An antibody against this site has to cope with charged side chains interspersed with aromatic and aliphatic ones, spread over helices, strands and loops. Covering nonpolar surface can be favorable, but nearby charges need partners or continued access to water. The target is a toxin from Bifidobacteriaceae, possibly just one domain of it.

Target sequence: MNIFPSALKHGITPEQSVYVVEHALKIYELDNDPLKLLYLGADDKGTLLEVIATQTKYGHTIIHSMKMRTQYKKLLNTKRR

Starting antibody Fv: VH: EVQLQQSGAELVKPGASVKLSCTASGFPLDTLSIHWVKQRPEQGLEWIGRISAYSGKAKYDPKFQGKATITADTSSNTAYLQLSSLTSEDTAVYYCAREDDTLYWGQGTTLTVSS VL: DIVLTQSQKFMSTSVGDRVSVTCKASQNILGMLAWYQQKPGQSPKALIYSADLRESGVPDRFTGSGSGTDFTLTISNVQSEDLAEYFCQQTLKSRLTFGGGTKLEIK

Folding the sequences together gives this model.
Amino acid sequence: MNIFPSALKHGITPEQSVYVVEHALKIYELDNDPLKLLYLGADDKGTLLEVIATQTKYGHTIIHSMKMRTQYKKLLNTKRR
Amino acid sequence: EVQLQQSGAELVKPGASVKLSCTASGFPLDTLSIHWVKQRPEQGLEWIGRISAYSGKAKYDPKFQGKATITADTSSNTAYLQLSSLTSEDTAVYYCAREDDTLYWGQGTTLTVSS
Amino acid sequence: DIVLTQSQKFMSTSVGDRVSVTCKASQNILGMLAWYQQKPGQSPKALIYSADLRESGVPDRFTGSGSGTDFTLTISNVQSEDLAEYFCQQTLKSRLTFGGGTKLEIK
Repeated sequence: MNIFPSALKHGITPEQSVYVVEHALKIYELDNDPLKLLYLGADDKGTLLEVIATQTKYGHTIIHSMKMRTQYKKLLNTKRR
Repeated sequence: EVQLQQSGAELVKPGASVKLSCTASGFPLDTLSIHWVKQRPEQGLEWIGRISAYSGKAKYDPKFQGKATITADTSSNTAYLQLSSLTSEDTAVYYCAREDDTLYWGQGTTLTVSS
Repeated sequence: DIVLTQSQKFMSTSVGDRVSVTCKASQNILGMLAWYQQKPGQSPKALIYSADLRESGVPDRFTGSGSGTDFTLTISNVQSEDLAEYFCQQTLKSRLTFGGGTKLEIK
């Protein structure tokens, strides 16, 4: 899993971001050609993150990561169980 | 500190082509998408297309297929919008914008197509 | 296509007033809506992202709200410098779409 510098600007470590991509609670397709995905989930310490990855010449690459914003937290709870 | 600098105003004749530029500073062009947007009075904002500089792939609104060509040159950190077969309907302000948490806009380029 | 409708094309107000600009999406956009201010002769400036998050440097009198399909930009204590056009934009898809804009006039 590759990580661009843009994924570090909000203080989220590569390890946190990779964990969320691998254990996501929700995944949304934002775009295609190239594919762009939004991953919502918790890191290994329970911190809720939003992570965006897209296809690059290096494969799937994490390009954005930050603590989950309020609107996305609602998405985790909008479908009952 | 992150800026998009667009080329200067253009006055061109119908039937010609024009190539507008958008040079990024403060970030590598190949890590984000660059969008082009047309604005005319009374017509609002119209999305032309975008380029992913890391793949070189461009997507276009169907209205601009065949009219617009979007390219990027990562060595000069510059994106381009080429418009062909110009008509008076192409008279507008053209913006480039980089996508991040929201759009961050260049200053705009005024294109006037006049016989 | 995600269509954004700003039903009011023009609004008139006075300094100190509170005004609300609305934007309706043709489908659920998961709160992924931005608001822009464009003053005469200037490029658009981002005010709000993710429906309710204020951009850095934007005065707190600008407030975004809404979810699903119905979104509102509220300007409290309107100032003379708030004379501008206000656009919504969906950020869910990379194929961008914009609202038609609402011109705010100040008497």

All structures and binding effects here are computed, and none has been checked by experiment. Numbering runs sequentially along each chain, not by an antibody scheme. Each mutant is compared with the parent sequence, meaning the best design so far.

## Heavy-chain Arg50 and Lys57

Changing heavy-chain Arg50 to Lys and Lys57 to Tyr, both in CDR-H2, is predicted to leave binding about the same, so neither replacement is kept. Arg50 hydrogen-bonds to the backbone of target Asp33, whereas lysine finds no stable partner. Tyr57 only grazes that loop, as Lys57 does. A new hydrogen bond from heavy-chain Tyr104 to target Lys9 may offset the loss.

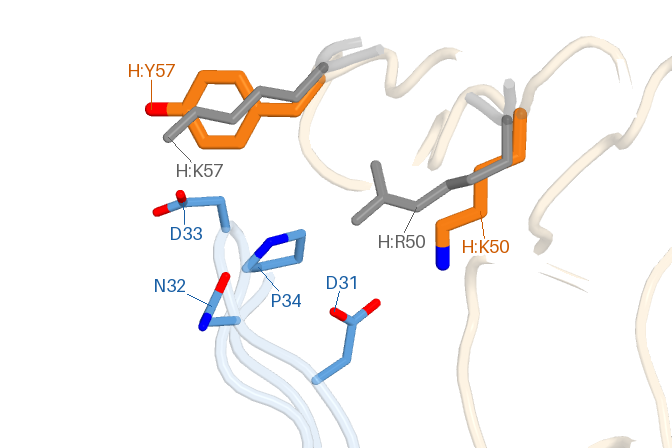
Heavy-chain Arg50 to Lys and Lys57 to Tyr near target Asp33 and Pro34, with old side chains gray, new ones orange and target residues blue. These views use one predicted model apiece and draw its polar contacts as dashes; the text follows the consensus of the predictions, so the two can differ.

## Heavy-chain Tyr54

Heavy-chain Tyr54 to Asn makes little difference to predicted binding. The CDR-H2 tyrosine rests against target Thr54 and Thr56, and asparagine against Gln55 and Thr56. A smaller polar group apparently serves as well as the ring. The parent sequence stays.

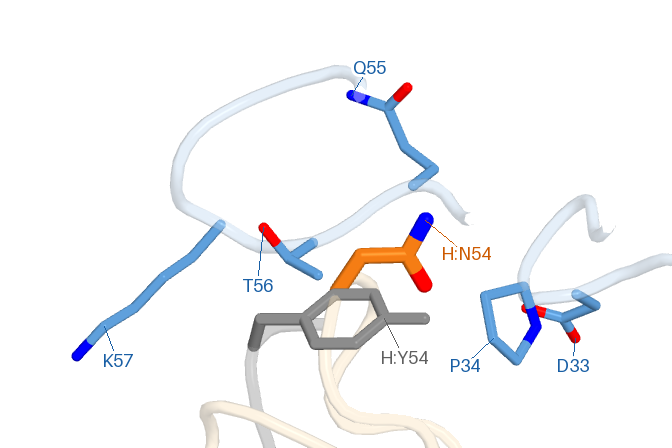
Heavy-chain Tyr54 to Asn beside target Gln55, Thr56 and Lys57.

## Light-chain Lys93

Light-chain Lys93 to Arg, in CDR-L3, is predicted to be neutral and is dropped. Lysine just brushes target Glu29 and Leu30, and arginine only Leu30. The charge is conserved, and neither forms a salt bridge.

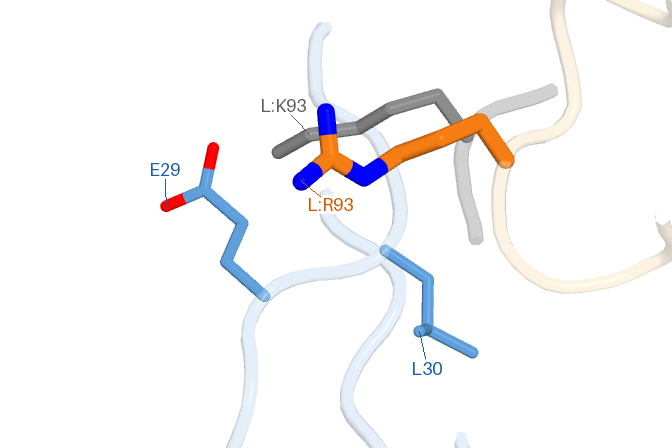
Light-chain Lys93 to Arg near target Glu29 and Leu30.

## Light-chain Tyr49

With light-chain Tyr49 to Phe, predicted binding hardly moves, and tyrosine stays. Without its hydroxyl, this framework ring trades a glancing contact with target Arg69 for packing against His10. Meanwhile heavy-chain Lys59 switches its salt bridge from target Asp31 to Asp33 and loses its hydrogen bond to the Asn32 backbone, so the contacts are mostly reshuffled.

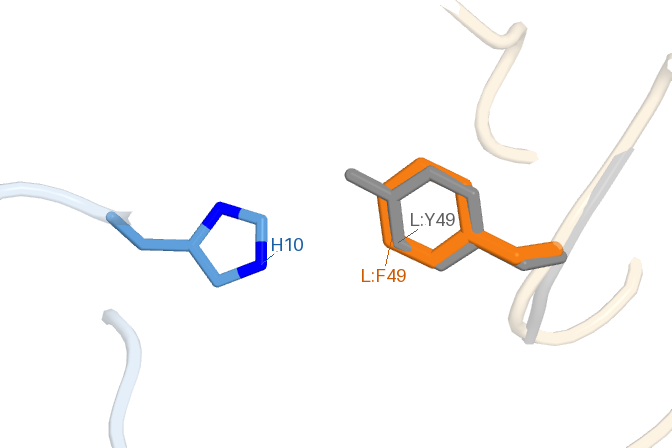
Light-chain Tyr49 to Phe next to target His10.

## Heavy-chain Leu32

Heavy-chain Leu32 to Tyr is predicted to strengthen binding greatly, and this mutant becomes the parent sequence. In CDR-H1, leucine has no lasting target contact, but tyrosine reaches target Phe4, a plausible partner for an aromatic ring.

The surroundings adjust too. Heavy-chain Thr31 moves from Phe4 to target Tyr58, heavy-chain Ala53 gains a backbone-to-backbone hydrogen bond with target Lys57, and heavy-chain Arg50 forms a salt bridge with target Asp33. Heavy-chain Lys59 lets go of target Asp31 and Asn32. The benefit probably reflects this whole reseating as well as the ring contact.

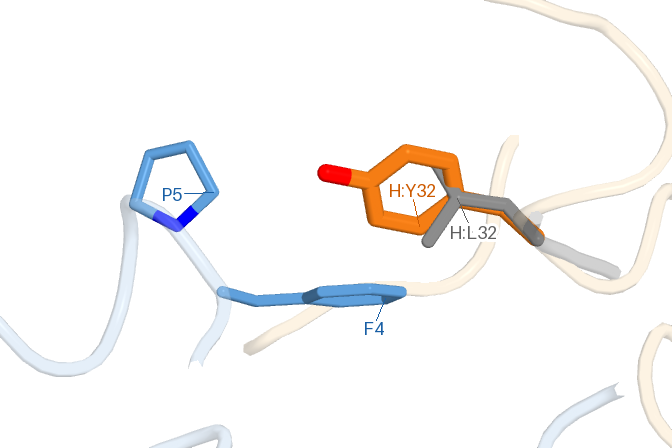
Heavy-chain Leu32 to Tyr beside target Phe4 and Pro5.

## Heavy-chain Tyr32

Heavy-chain Tyr32 to Val is predicted to weaken binding greatly, so tyrosine is retained. Valine loses target Phe4 and the pose shifts: heavy-chain Thr31 returns from target Tyr58 to Phe4, the Ala53 backbone bond disappears, and Arg50 swaps its salt bridge from target Asp33 to Asp31. Since leucine also lacks a stable contact here, hydrophobicity alone seems insufficient without the ring's reach or shape.

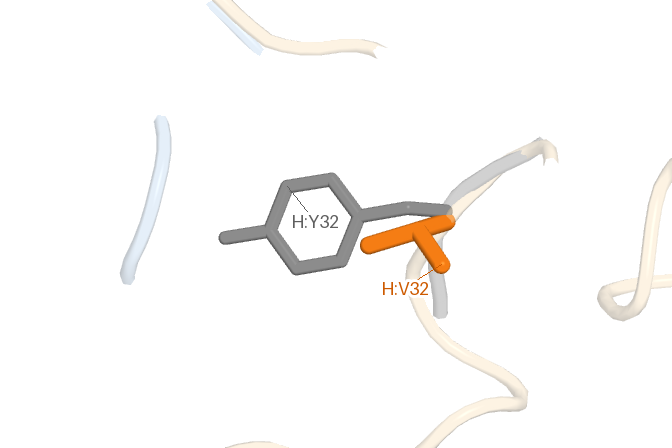
Heavy-chain Tyr32 to Val, with no target residue near enough to be drawn.

## Heavy-chain Thr31

For heavy-chain Thr31 to Val, the prediction is weaker binding, and threonine stays. Exchanging a hydroxyl for a methyl lets this CDR-H1 residue touch target Phe4 as well as Tyr58. However, hydrogen bonds from heavy-chain Ala53 to target Lys57 and heavy-chain Asp100 to target Ser6 vanish, as does the contact of light-chain Leu53 with target His10. The extra local packing seems to cost a better fit elsewhere.

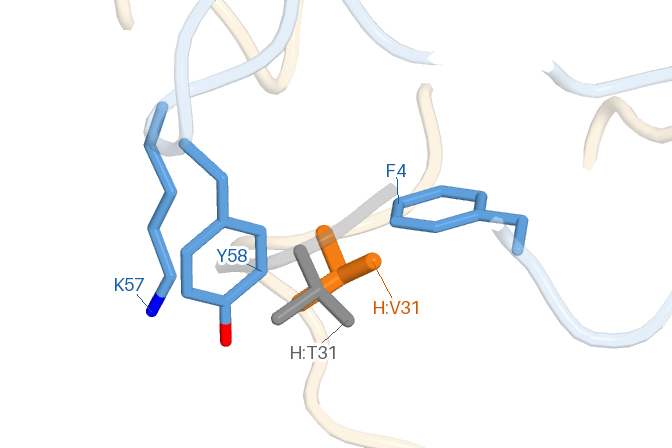
Heavy-chain Thr31 to Val among target Phe4, Lys57 and Tyr58.

## Light-chain Leu53

Light-chain Leu53 to His is predicted to weaken binding and is not adopted. In CDR-L2, leucine lies against target His10, Met66 and Arg69, while histidine loses Arg69. A flat, polar ring may fit this patch less well than a branched hydrocarbon.

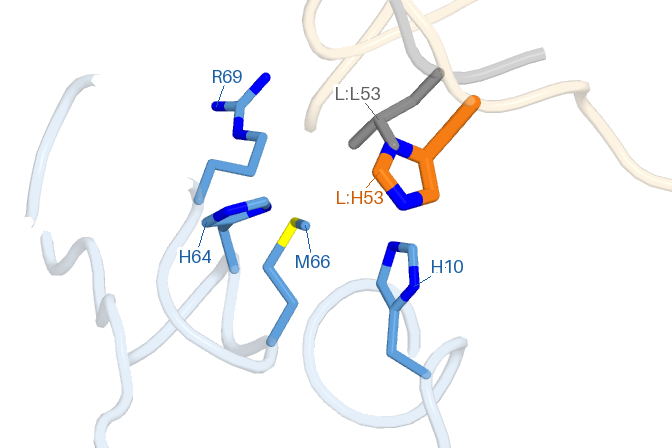
Light-chain Leu53 to His near target His10, Met66 and Arg69.

## Heavy-chain Asp101

Changing heavy-chain Asp101 to Met is predicted to strengthen binding, giving a new parent sequence. The CDR-H3 aspartate forms a salt bridge with target Lys9. Methionine gives that up and settles against the strand residues Ile52, Ile63 and His64, while light-chain Ser50 gains a hydrogen bond to target Arg69. Reaching the strands with a longer, flexible side chain appears to be worth more than the ion pair.

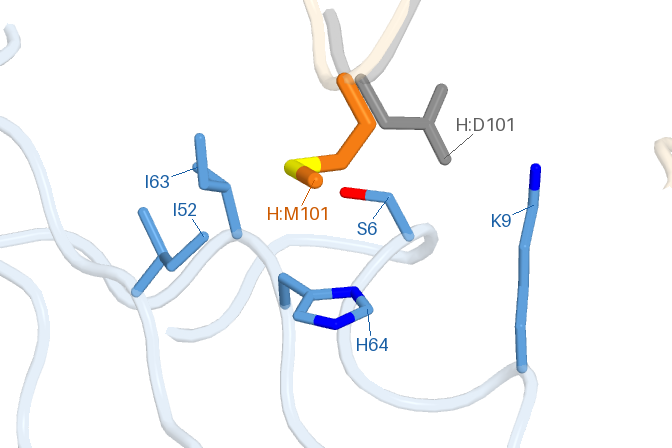
Heavy-chain Asp101 to Met with target Lys9, Ile52, Ile63 and His64.

## Heavy-chain Arg50 and light-chain Gly31

Together, heavy-chain Arg50 to Pro and light-chain Gly31 to Met are predicted to strengthen binding, and both are carried forward. Proline abandons arginine's salt bridge and hydrogen bond with target Asp33. In CDR-L1, where glycine merely skims target Gln71, methionine covers Arg69, Gln71 and Tyr72 and makes a backbone hydrogen bond to Tyr72.

Neighboring light-chain Leu30 exchanges its own backbone bond to Tyr72 for packing, and heavy-chain Glu99 gains a salt bridge with target Lys36. Filling the space beside glycine is an appealing explanation, but neither replacement is tested alone, so the credit belongs to the pair.

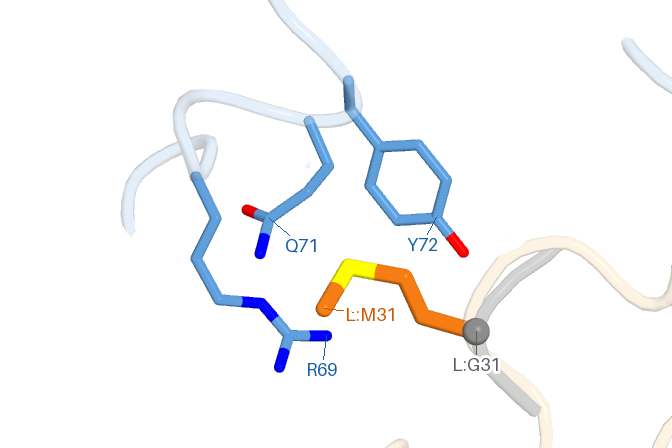
Light-chain Gly31 to Met against target Arg69, Gln71 and Tyr72.

## Light-chain Met31 and Thr91

Light-chain Met31 to Ile, combined with light-chain Thr91 to Leu, is predicted to weaken binding, so both are discarded. Shorter, branched isoleucine still meets target Gln71 and Tyr72 but loses Arg69 and the backbone bond to Tyr72. In CDR-L3, Leu91 preserves threonine's backbone hydrogen bond to target Lys36. Packing also disappears between heavy-chain Lys59 and target Asp33, and between light-chain Met32 and target Leu30. Either replacement could be responsible.

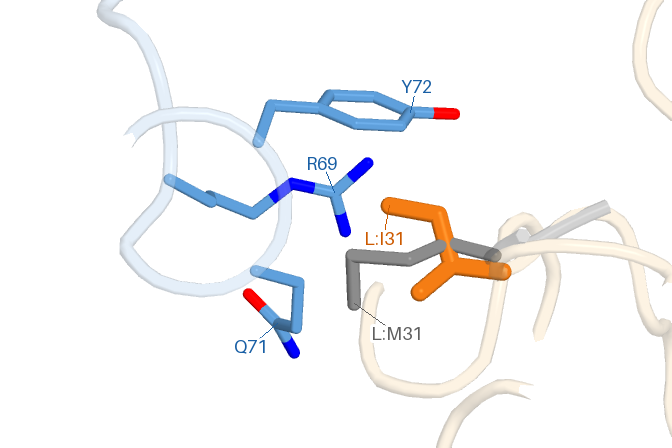
Light-chain Met31 to Ile beside target Arg69, Gln71 and Tyr72.

## Light-chain Lys93 again

Light-chain Lys93 to Asn leaves predicted binding essentially level, and lysine stays. In this parent sequence, lysine hydrogen-bonds to the target Leu30 backbone and leans on Asp31, and asparagine keeps only the latter contact. Heavy-chain Glu99 and light-chain Leu92 also lose their bonds to target Lys36. The contacts do not explain why these losses cost so little.

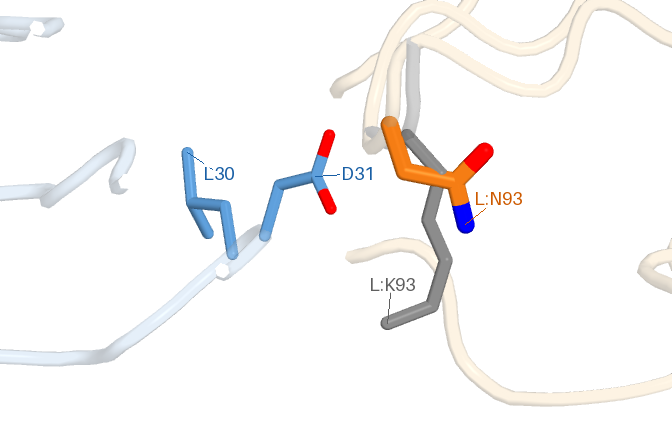
Light-chain Lys93 to Asn near target Leu30 and Asp31.

## Heavy-chain Tyr54 again

Heavy-chain Tyr54 to Pro has no clear effect on predicted binding and is not kept. Both rings contact target Pro34, Gln55 and Thr56, although heavy-chain Ala53 loses its backbone bond to target Lys57. That bond is therefore unlikely to account by itself for the earlier CDR-H1 results.

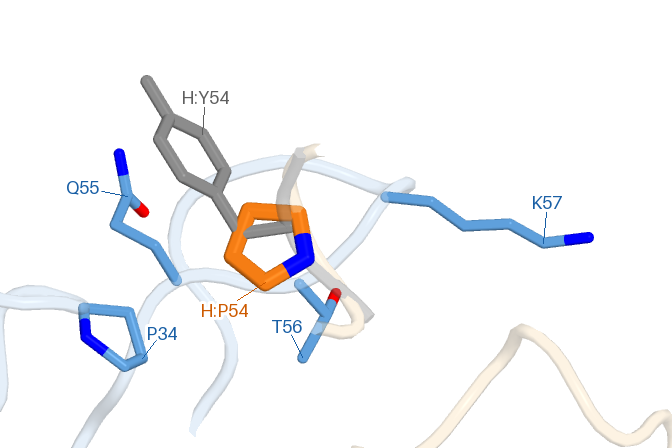
Heavy-chain Tyr54 to Pro among target Pro34, Gln55, Thr56 and Lys57.

## Heavy-chain Met101

Heavy-chain Met101 to Glu is predicted to bind about equally well, and methionine remains. Glutamate leaves target Ile52 and Ile63 but touches Ser6 and His64 and hydrogen-bonds to His64. The salt bridge from heavy-chain Glu99 to target Lys36 is lost. Because an acid can match methionine, aspartate's drawback may be its short reach rather than its charge.

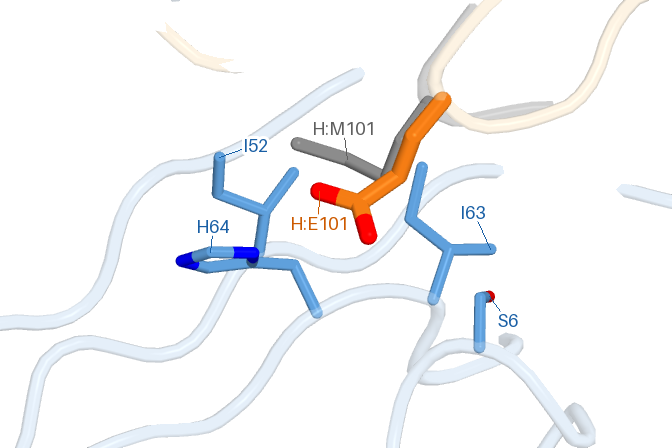
Heavy-chain Met101 to Glu with target Ser6, Ile52, Ile63 and His64.

## Heavy-chain Asp30

Predicted binding is much the same after heavy-chain Asp30 to Glu, so aspartate is retained. Both CDR-H1 acids lie against target Lys57, but only aspartate forms a salt bridge. That ion pair seems to contribute little, perhaps because water competes for it.

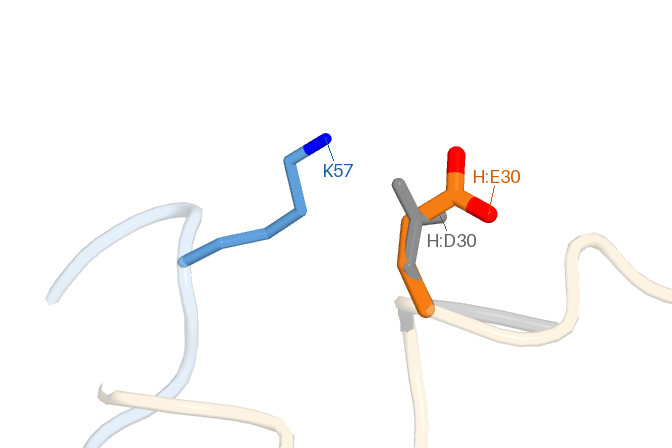
Heavy-chain Asp30 to Glu beside target Lys57.

## What this target wants

The best design carries heavy-chain Tyr32, Pro50 and Met101 with light-chain Met31. It has a confidently modeled interface and is predicted to bind far more strongly than the starting antibody.

Final sequence: VH: EVQLQQSGAELVKPGASVKLSCTASGFPLDTYSIHWVKQRPEQGLEWIGPISAYSGKAKYDPKFQGKATITADTSSNTAYLQLSSLTSEDTAVYYCAREDMTLYWGQGTTLTVSS VL: DIVLTQSQKFMSTSVGDRVSVTCKASQNILMMLAWYQQKPGQSPKALIYSADLRESGVPDRFTGSGSGTDFTLTISNVQSEDLAEYFCQQTLKSRLTFGGGTKLEIK

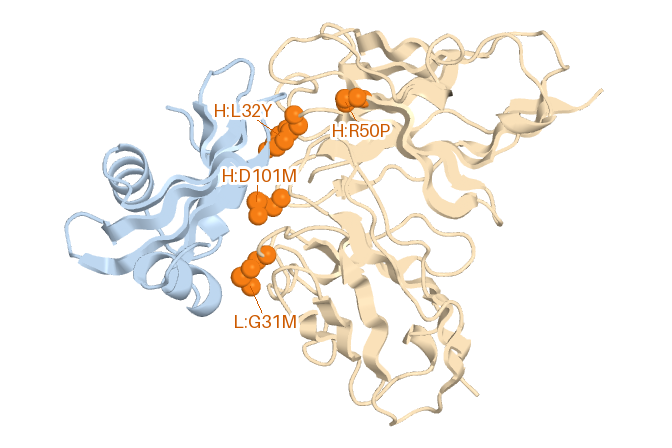
The final complex, with the target pale blue, the antibody pale orange and side chains that differ from the start as orange spheres.

Above all, the predictions favor an aromatic ring at heavy-chain position 32 against target Phe4, with threonine beside it at 31 facing Tyr58. Heavy-chain 101 seems to need enough length to reach target His64, whether methionine or glutamate. Light-chain 53 favors leucine against target His10, Met66 and Arg69. Methionine at light-chain 31 fits along target Arg69, Gln71 and Tyr72, though its support comes only from paired replacements.

Heavy-chain 30 and 54 and light-chain 49 and 93 tolerate the alternatives tried, and individual salt bridges often appear expendable. The models disfavor leucine or valine at heavy-chain 32, valine at heavy-chain 31, aspartate at heavy-chain 101, histidine at light-chain 53, and the combination of light-chain Ile31 and Leu91.